Engineer: The starting design is a 74-residue minibinder against a PaaI family thioesterase from Coriobacteriia.

Target: MREDATLEEVQKKFANDHFASDVVGVRIVEASKGHAICELDVEDRLRNEKGGIMGGAIFTLADFAIVAASAIGQEASVSVNINIEFMSATKGDKLIAEASVDKEGRHLAFYNCFVKDSLGRPIARVTATVMHVA

Starting design: SEALAQAEKDYRNMKRYYPEAGEDMDDYIQHLKDKGASQATVDRYRQLKKELMPYLKEVQEQYRQNVEAARAAQ

Predicted complex (target, then binder):
């Protein structure tokens, strides 16, 4: 994707990720090279039997933000390691993930992603190693 | 759009990856130390490097074999 891709171009490209966009419901609200913000509305269909938001939904939200941020200025990329630490239960009506590159190497990029809810609660901390394959 | 040309391009890209990805990992480990990251965090990335480098070598070999397969098919 071009280094100067617009938010609209990023949204259009990643609308084809139907699991994240359609099944989970993640939206891209900001995107530039090495940075992205994604949102996910809290809905009962995302809850487990105890009423908490499924960890997989939180992971998908963070992963989508990392993928959007790392694709800008790159031809093709793949995540080779993702680590997630779950911190607090979700209480707000929205989850917000902000991904940012910590360091860009020649082939590997190292990302941080912090997830919080609409009340500001720290929900998860994510790190990722992204491999640029082209 | 020929399969052989694509396989050759992919192998050339992957062939450079092994040494350069290792350097990226070393640089990031040093970056974490310079920022005062915990020993546990530094050790996690050292372990990741130990696991990733053999995997990338295997992936590189698979791409070499893909070129051989594409040549045999033409």
């Amino acid at each position: 994707m071009r280094e100067d891709a617009t938010l609209e171009e990023v949204q259009k490209k990643f609308a084809n990720d139907h699991f994240a966009s359609d099944v989970v419901g993640v939206r891209i609200v900001e995107a530039s090279k090495g940075h992205a913000i994604c949102e996910l509305d809290v809905e009962d269909r995302l809850r487990n039997e105890k009423g908490g938001i499924m960890g997989g939904a939180i992971f998908t939200l963070a992963d989508f933000a990392i993928v959007a941020a790392s694709a800008i200025g790159q031809e093709a990329s793949v995540s080779v390691n993702i680590n997630i630490e779950f911190m607090s239960a979700t209480k707000g009506d929205k989850l917000i993930a902000e991904a940012s590159v910590d360091k860009e190497g020649r082939h590997l990029a190292f990302y941080n992603c912090f997830v919080k809810d609409s009340l500001g609660r720290p929900i998860a901390r994510v790190t990722a190693t992204v491999m640029h394959v082209a | 759009s020929e399969a052989l040309a694509q396989a050759e391009k992919d192998y050339r890209n992957m062939k450079r990856y092994y040494p350069e990805a290792g350097e990226d990992m070393d640089d990031y480990i040093q970056h974490l130390k310079d920022k005062g990251a915990s020993q546990a965090t530094v050790d996690r990335y050292r372990q990741l490097k130990k696991e990733l480098m053999p995997y990338l070598k295997e992936v590189q070999e698979q791409y070499r074999q893909n070129v051989e397969a594409a040549r045999a098919a033409q």

How does it sit?

Analyst: All structures and binding outcomes here are computed predictions, not measurements. Two binder helices lie against the target's strands and an adjoining loop. Residues numbered 80 and above are the target's, and lower numbers are the binder's. On the first helix, Y17, E20 and D24 meet the loop around R106 and H107, A21 and M25 touch L108, and Y28, H31 and K35 gather around D102. On the second, R44, L48, L52 and L56 rest against N83, N81, V80 and M131, respectively.

Engineer: What comes of E to Y at position 20 with D to S at position 24?

Analyst: The variant is far less likely to bind, by the model. In the baseline, E20 forms a salt bridge with R106, and D24 hydrogen bonds to the backbone of R106, H107 and L108. With both carboxylates gone, the binder cannot be placed reliably.

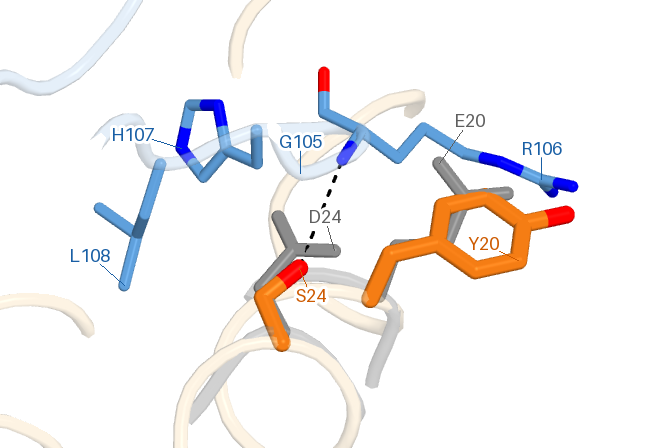
E to Y at position 20 and D to S at position 24 near target R106 and H107, with old side chains gray, new ones orange and target residues blue. These views use one predicted model apiece and draw its polar contacts as dashes; the discussion ignores those that don't recur across predictions.

Engineer: And Y to W at position 17, D to E at position 24 and L to M at position 48?

Analyst: Predicted binding is about the same, so the baseline stays. E24 keeps aspartate's backbone hydrogen bonds, suggesting that a longer acid fits. W17 hydrogen bonds to H107 and M48 reaches T129, while E20 and M25 lose some packing.

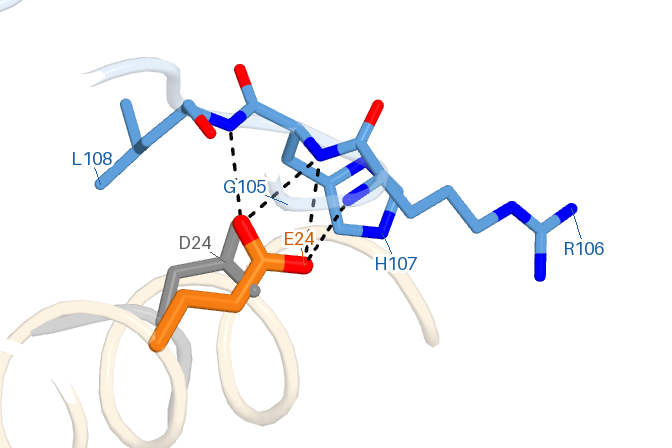
D to E at position 24, beside target G105 through L108.

Engineer: What about Y to T at position 28 and K to E at position 35?

Analyst: They are predicted to destabilize the complex greatly, leaving its arrangement uncertain. Y28 and K35 both engage D102 in the baseline. Threonine probably cannot reach it, and glutamate would bring a like charge near it.

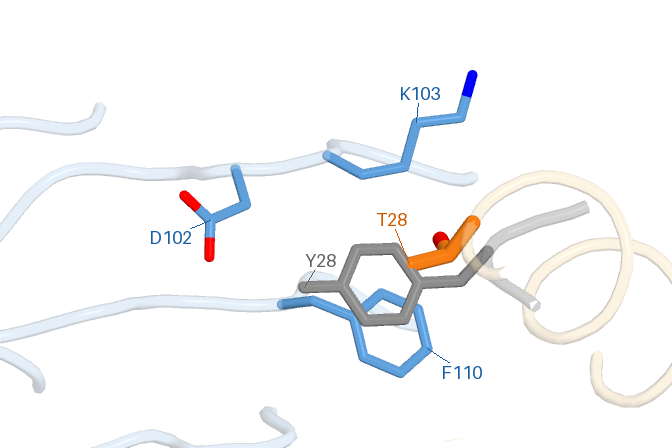
Y to T at position 28, with target D102, K103 and F110.

Engineer: How do D to Q at position 24 and Y to E at position 45 fare?

Analyst: A much weaker binder is expected, with no dependable placement. Glutamine lacks the charge that suits backbone NH groups, and glutamate may put a charge near F110, which Y45 grazes.

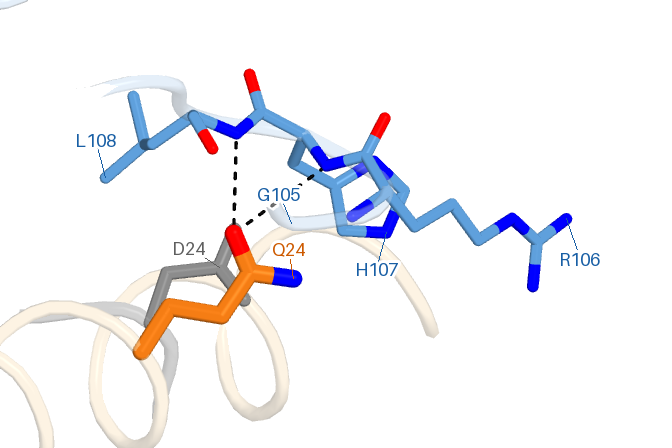
D to Q at position 24, beside target G105 through L108.

Engineer: What about A to H at position 21 and H to Y at position 31?

Analyst: This design is more likely to bind, by the model, and becomes the baseline. H21 reaches M131 as well as L108. The longer Y31 keeps the hydrogen bond to D102 while adding packing and a bond to its backbone. D24 gains a salt bridge with R106, though Y17 loses its M131 contact and its bond to H132. Either mutation could supply the gain.

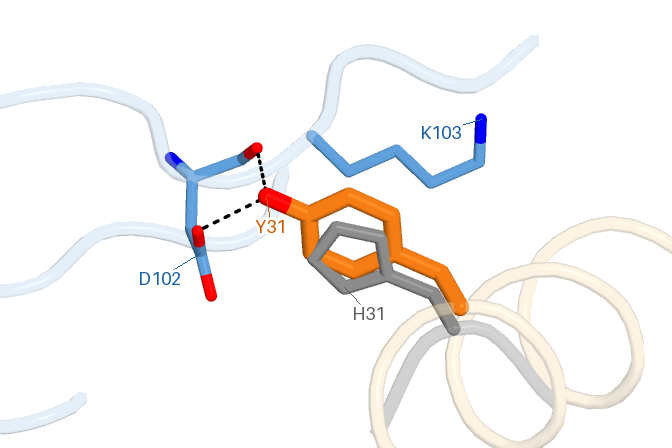
H to Y at position 31, with target D102 and K103.

Engineer: And D to E at position 27, Y to L at position 28 and K to R at position 35?

Analyst: The complex is predicted to be far less stable, and no clear pose emerges. Two mutations conserve charge, so suspicion falls on leucine, which lacks Y28's hydroxyl for D102 and its ring for F110.

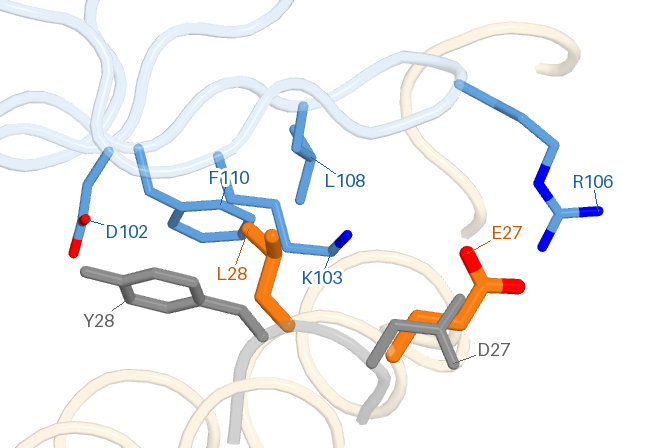
Y to L at position 28 and D to E at position 27, overlaid on the earlier pose near target D102, K103 and F110.

Engineer: What follows from Y to L at position 31 and R to Q at position 44?

Analyst: Binding becomes far less likely, by the model. The new contacts are uncertain, but leucine cannot make Y31's hydrogen bonds to D102, and glutamine may not reach T127 as R44 does.

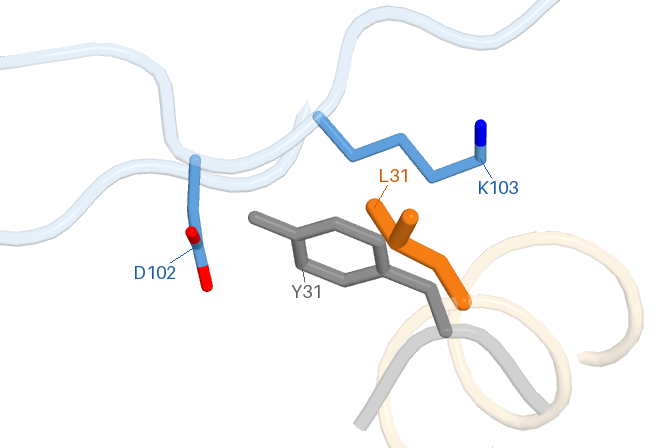
Y to L at position 31, overlaid on the earlier pose beside target D102 and K103.

Engineer: How about E to Y at position 20 with D to M at position 24?

Analyst: This is expected to be a much weaker binder, with no trustworthy pose. Both acids facing R106 disappear, and methionine cannot reproduce D24's hydrogen bonds to the loop backbone.

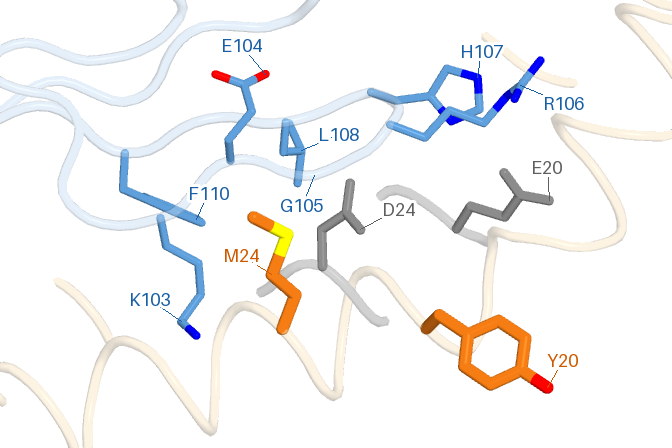
E to Y at position 20 and D to M at position 24, near target R106, H107 and L108.

Engineer: And E to S at position 20, Y to M at position 28 and L to F at position 48?

Analyst: Together they are predicted to destabilize the complex severely. S20 still bonds to H107 but leaves R106. M28 keeps K103 and F110 but leaves D102, which also loses a hydrogen bond from Y31 and its salt bridge with K35. F48's added packing against V80 and T129 apparently cannot compensate.

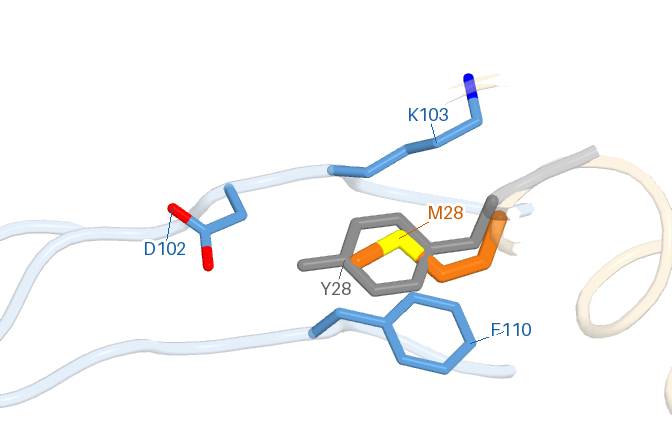
Y to M at position 28, with target D102, K103 and F110.

Engineer: What about Y to I at position 17 and Y to F at position 28?

Analyst: By the model, the variant is far less likely to bind. I17 still touches H107, and F28 preserves the ring's packing. Without the hydroxyl, however, the bond to D102 goes, as do a Y31 hydrogen bond and K35's salt bridge. That hydroxyl may organize the whole cluster.

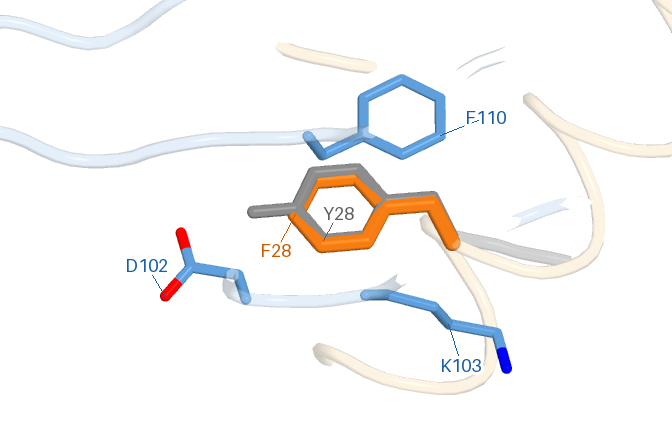
Y to F at position 28, with target D102, K103 and F110.

Engineer: How does the trial of H to D at position 21 and Y to D at position 31 go?

Analyst: A much weaker binder is expected, despite a new hydrogen bond from D21 to H107 and a salt bridge from D31 to K103. Position 21 loses M131, position 31 loses D102, and E20 loses its bond to H107. Stripping water from the new charges may also be costly.

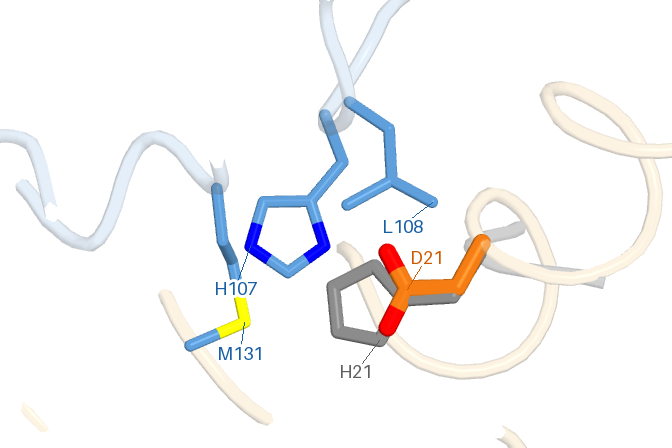
H to D at position 21, with target H107, L108 and M131.

Engineer: And Y to M at position 17, Y to F at position 28 and Y to W at position 55?

Analyst: These are predicted to destabilize the complex. M17 keeps H107 and W55 settles against V80, but F28 again comes with lost bonds from positions 28, 31 and 35 to D102.

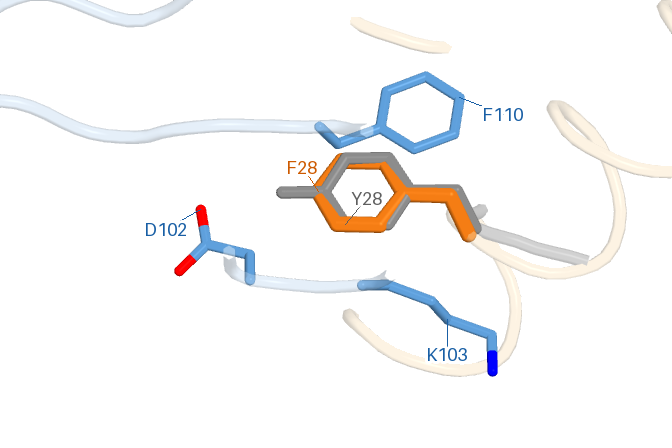
Y to F at position 28, beside target D102, K103 and F110.

Engineer: What about P to K at position 19, P to A at position 54 and Y to W at position 55?

Analyst: They are predicted to stabilize the complex, and all enter the baseline. Where Y55 only brushes V80, the larger W55 lies against M131. L48 gains T129, R44 gains N83, and L52 shifts from V80 to L108, though E23 and D24 lose salt bridges with R106. Positions 19 and 54 make no lasting target contact, but removing prolines may steady the helices. The contributions cannot be separated.

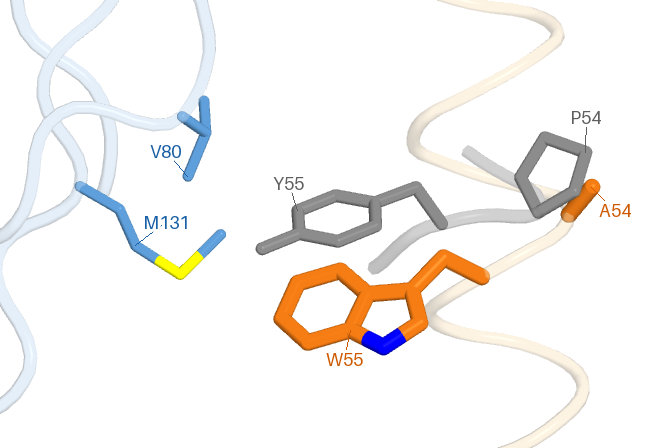
Y to W at position 55 and P to A at position 54, with target V80 and M131.

Engineer: How do E to I at position 20 and L to F at position 52 fare?

Analyst: Binding is far less likely, by the model. I20 still touches R106 and H107 but loses the salt bridge and hydrogen bond, and the binder's R16 now sits near the like-charged R106. F52 adds V80, while W55 loses M131 and L48 loses T129.

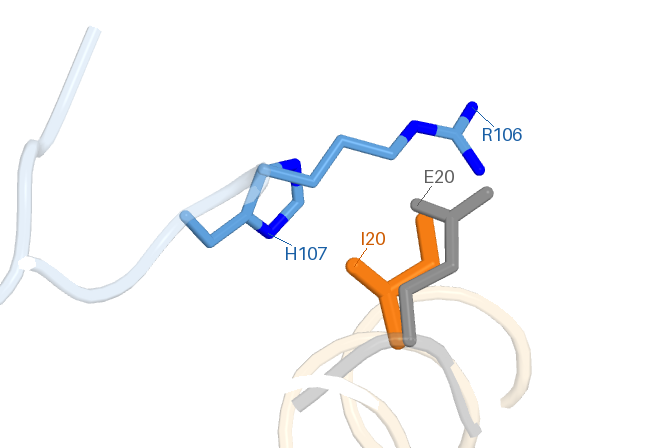
E to I at position 20, with target R106 and H107.

Engineer: And K to I at position 15, Y to H at position 31 and Q to A at position 65?

Analyst: Predicted stability is essentially unchanged, and the baseline stands. H31 still hydrogen bonds to D102, which may be enough despite less packing there and W55's loss of M131. Positions 15 and 65 stay off the interface.

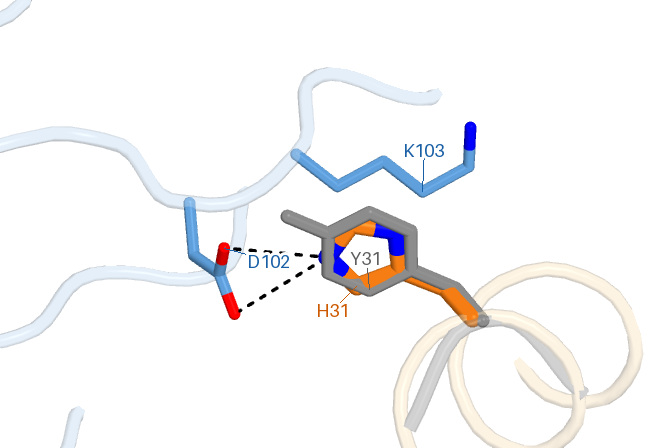
Y to H at position 31, with target D102 and K103.

Engineer: What comes of E to M at position 20 and L to I at position 48?

Analyst: The pair is predicted to destabilize the complex sharply. M20 keeps glutamate's packing without its polar bonds, and I48 loses T129. A salt bridge from E23 to R106 appears but seems no substitute.

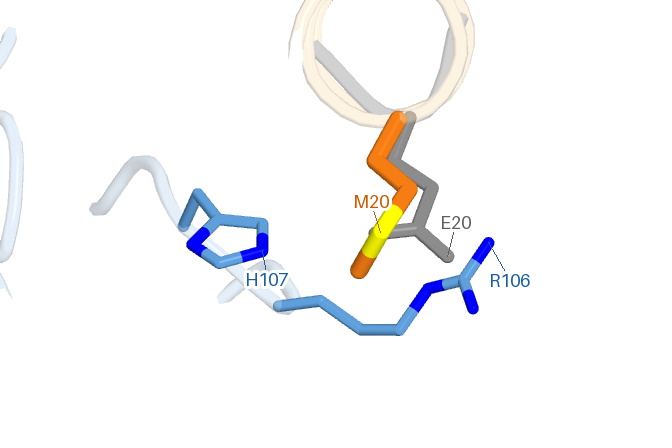
E to M at position 20, with target R106 and H107.

Engineer: What about D to G at position 24, Y to L at position 28 and L to M at position 52?

Analyst: The expected result is a far weaker binder with no settled position. The side chains bonding to the loop backbone and linking D102 with F110 both go, which probably matters more than the swap beside L108.

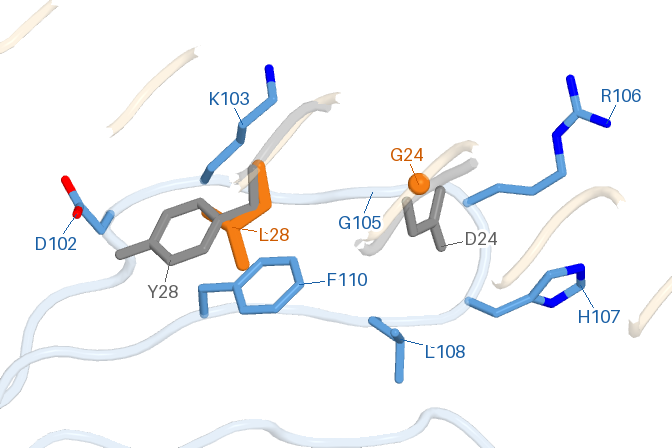
D to G at position 24 and Y to L at position 28, overlaid on the earlier pose near target D102, R106 and F110.

Engineer: And D to N at position 24 with L to N at position 48?

Analyst: The model makes binding much less likely and leaves the pose unresolved. N24 has aspartate's shape without its charge, hinting that charge matters, though replacing L48 against N81 and T129 could also hurt.

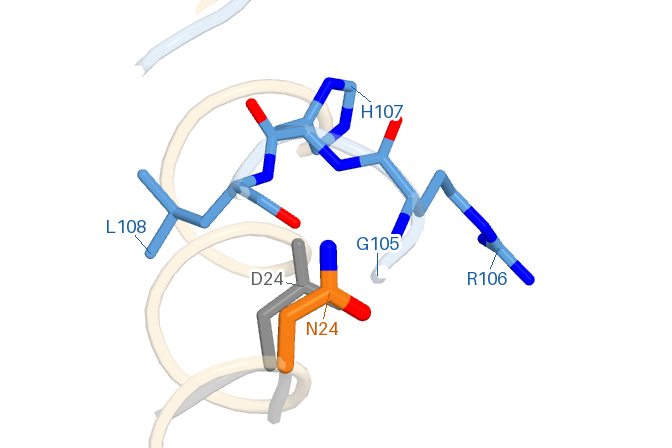
D to N at position 24, overlaid on the earlier pose beside target G105 through L108.

Engineer: How about H to S at position 21 and V to I at position 59?

Analyst: This is expected to be a stronger binder, and both mutations are kept. S21 retains L108 but gives up H107 and M131, while Y17 regains M131 and its bond to the H132 backbone. The smaller residue may leave Y17 room. Position 59 has no consistent target contact before or after, so contacts cannot explain any share it has.

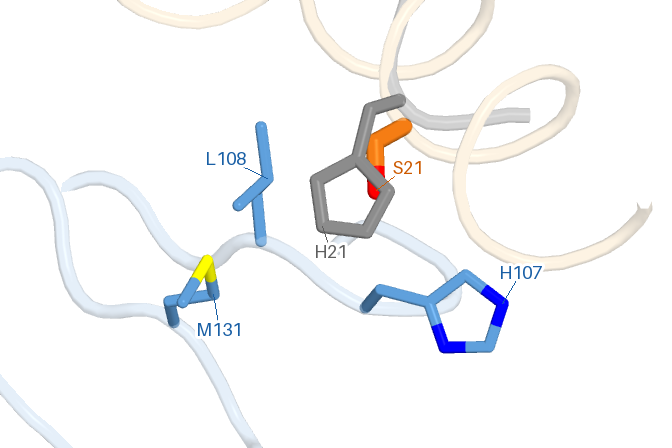
H to S at position 21, with target H107, L108 and M131.

Engineer: Which design is best overall?

Analyst: That one, which by the model is far more likely to bind than the start. It carries K19, S21, Y31, A54, W55 and I59, and its interface is predicted with confidence.

Final design: SEALAQAEKDYRNMKRYYKESGEDMDDYIQYLKDKGASQATVDRYRQLKKELMAWLKEIQEQYRQNVEAARAAQ

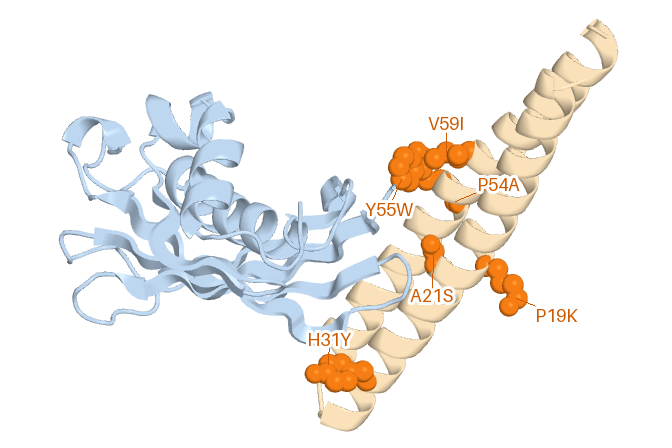
The final complex, with the target pale blue, the binder pale orange and side chains that differ from the start as orange spheres.

Engineer: What does this target want from a binder?

Analyst: The predictions favor two polar anchors, although every trial combines mutations, so single roles are inferred. One is acidic: glutamate at position 20 for R106 and H107, and aspartate, or perhaps glutamate, at 24 for the loop backbone. The other surrounds D102, with tyrosine at 28, tyrosine or histidine at 31, and lysine at 35.

Around these, the favored design has Y17 beside a small residue at 21, R44 bonding to T127, nonpolar packing from M25, L48, L52 and W55, and no prolines at 19 and 54. The predictions argue against uncharged residues at 20 or 24, any of the tested replacements for Y28, and new acids at 21, 31, 35 or 45. Keeping the packing while losing the anchors' polar bonds does not appear to be enough.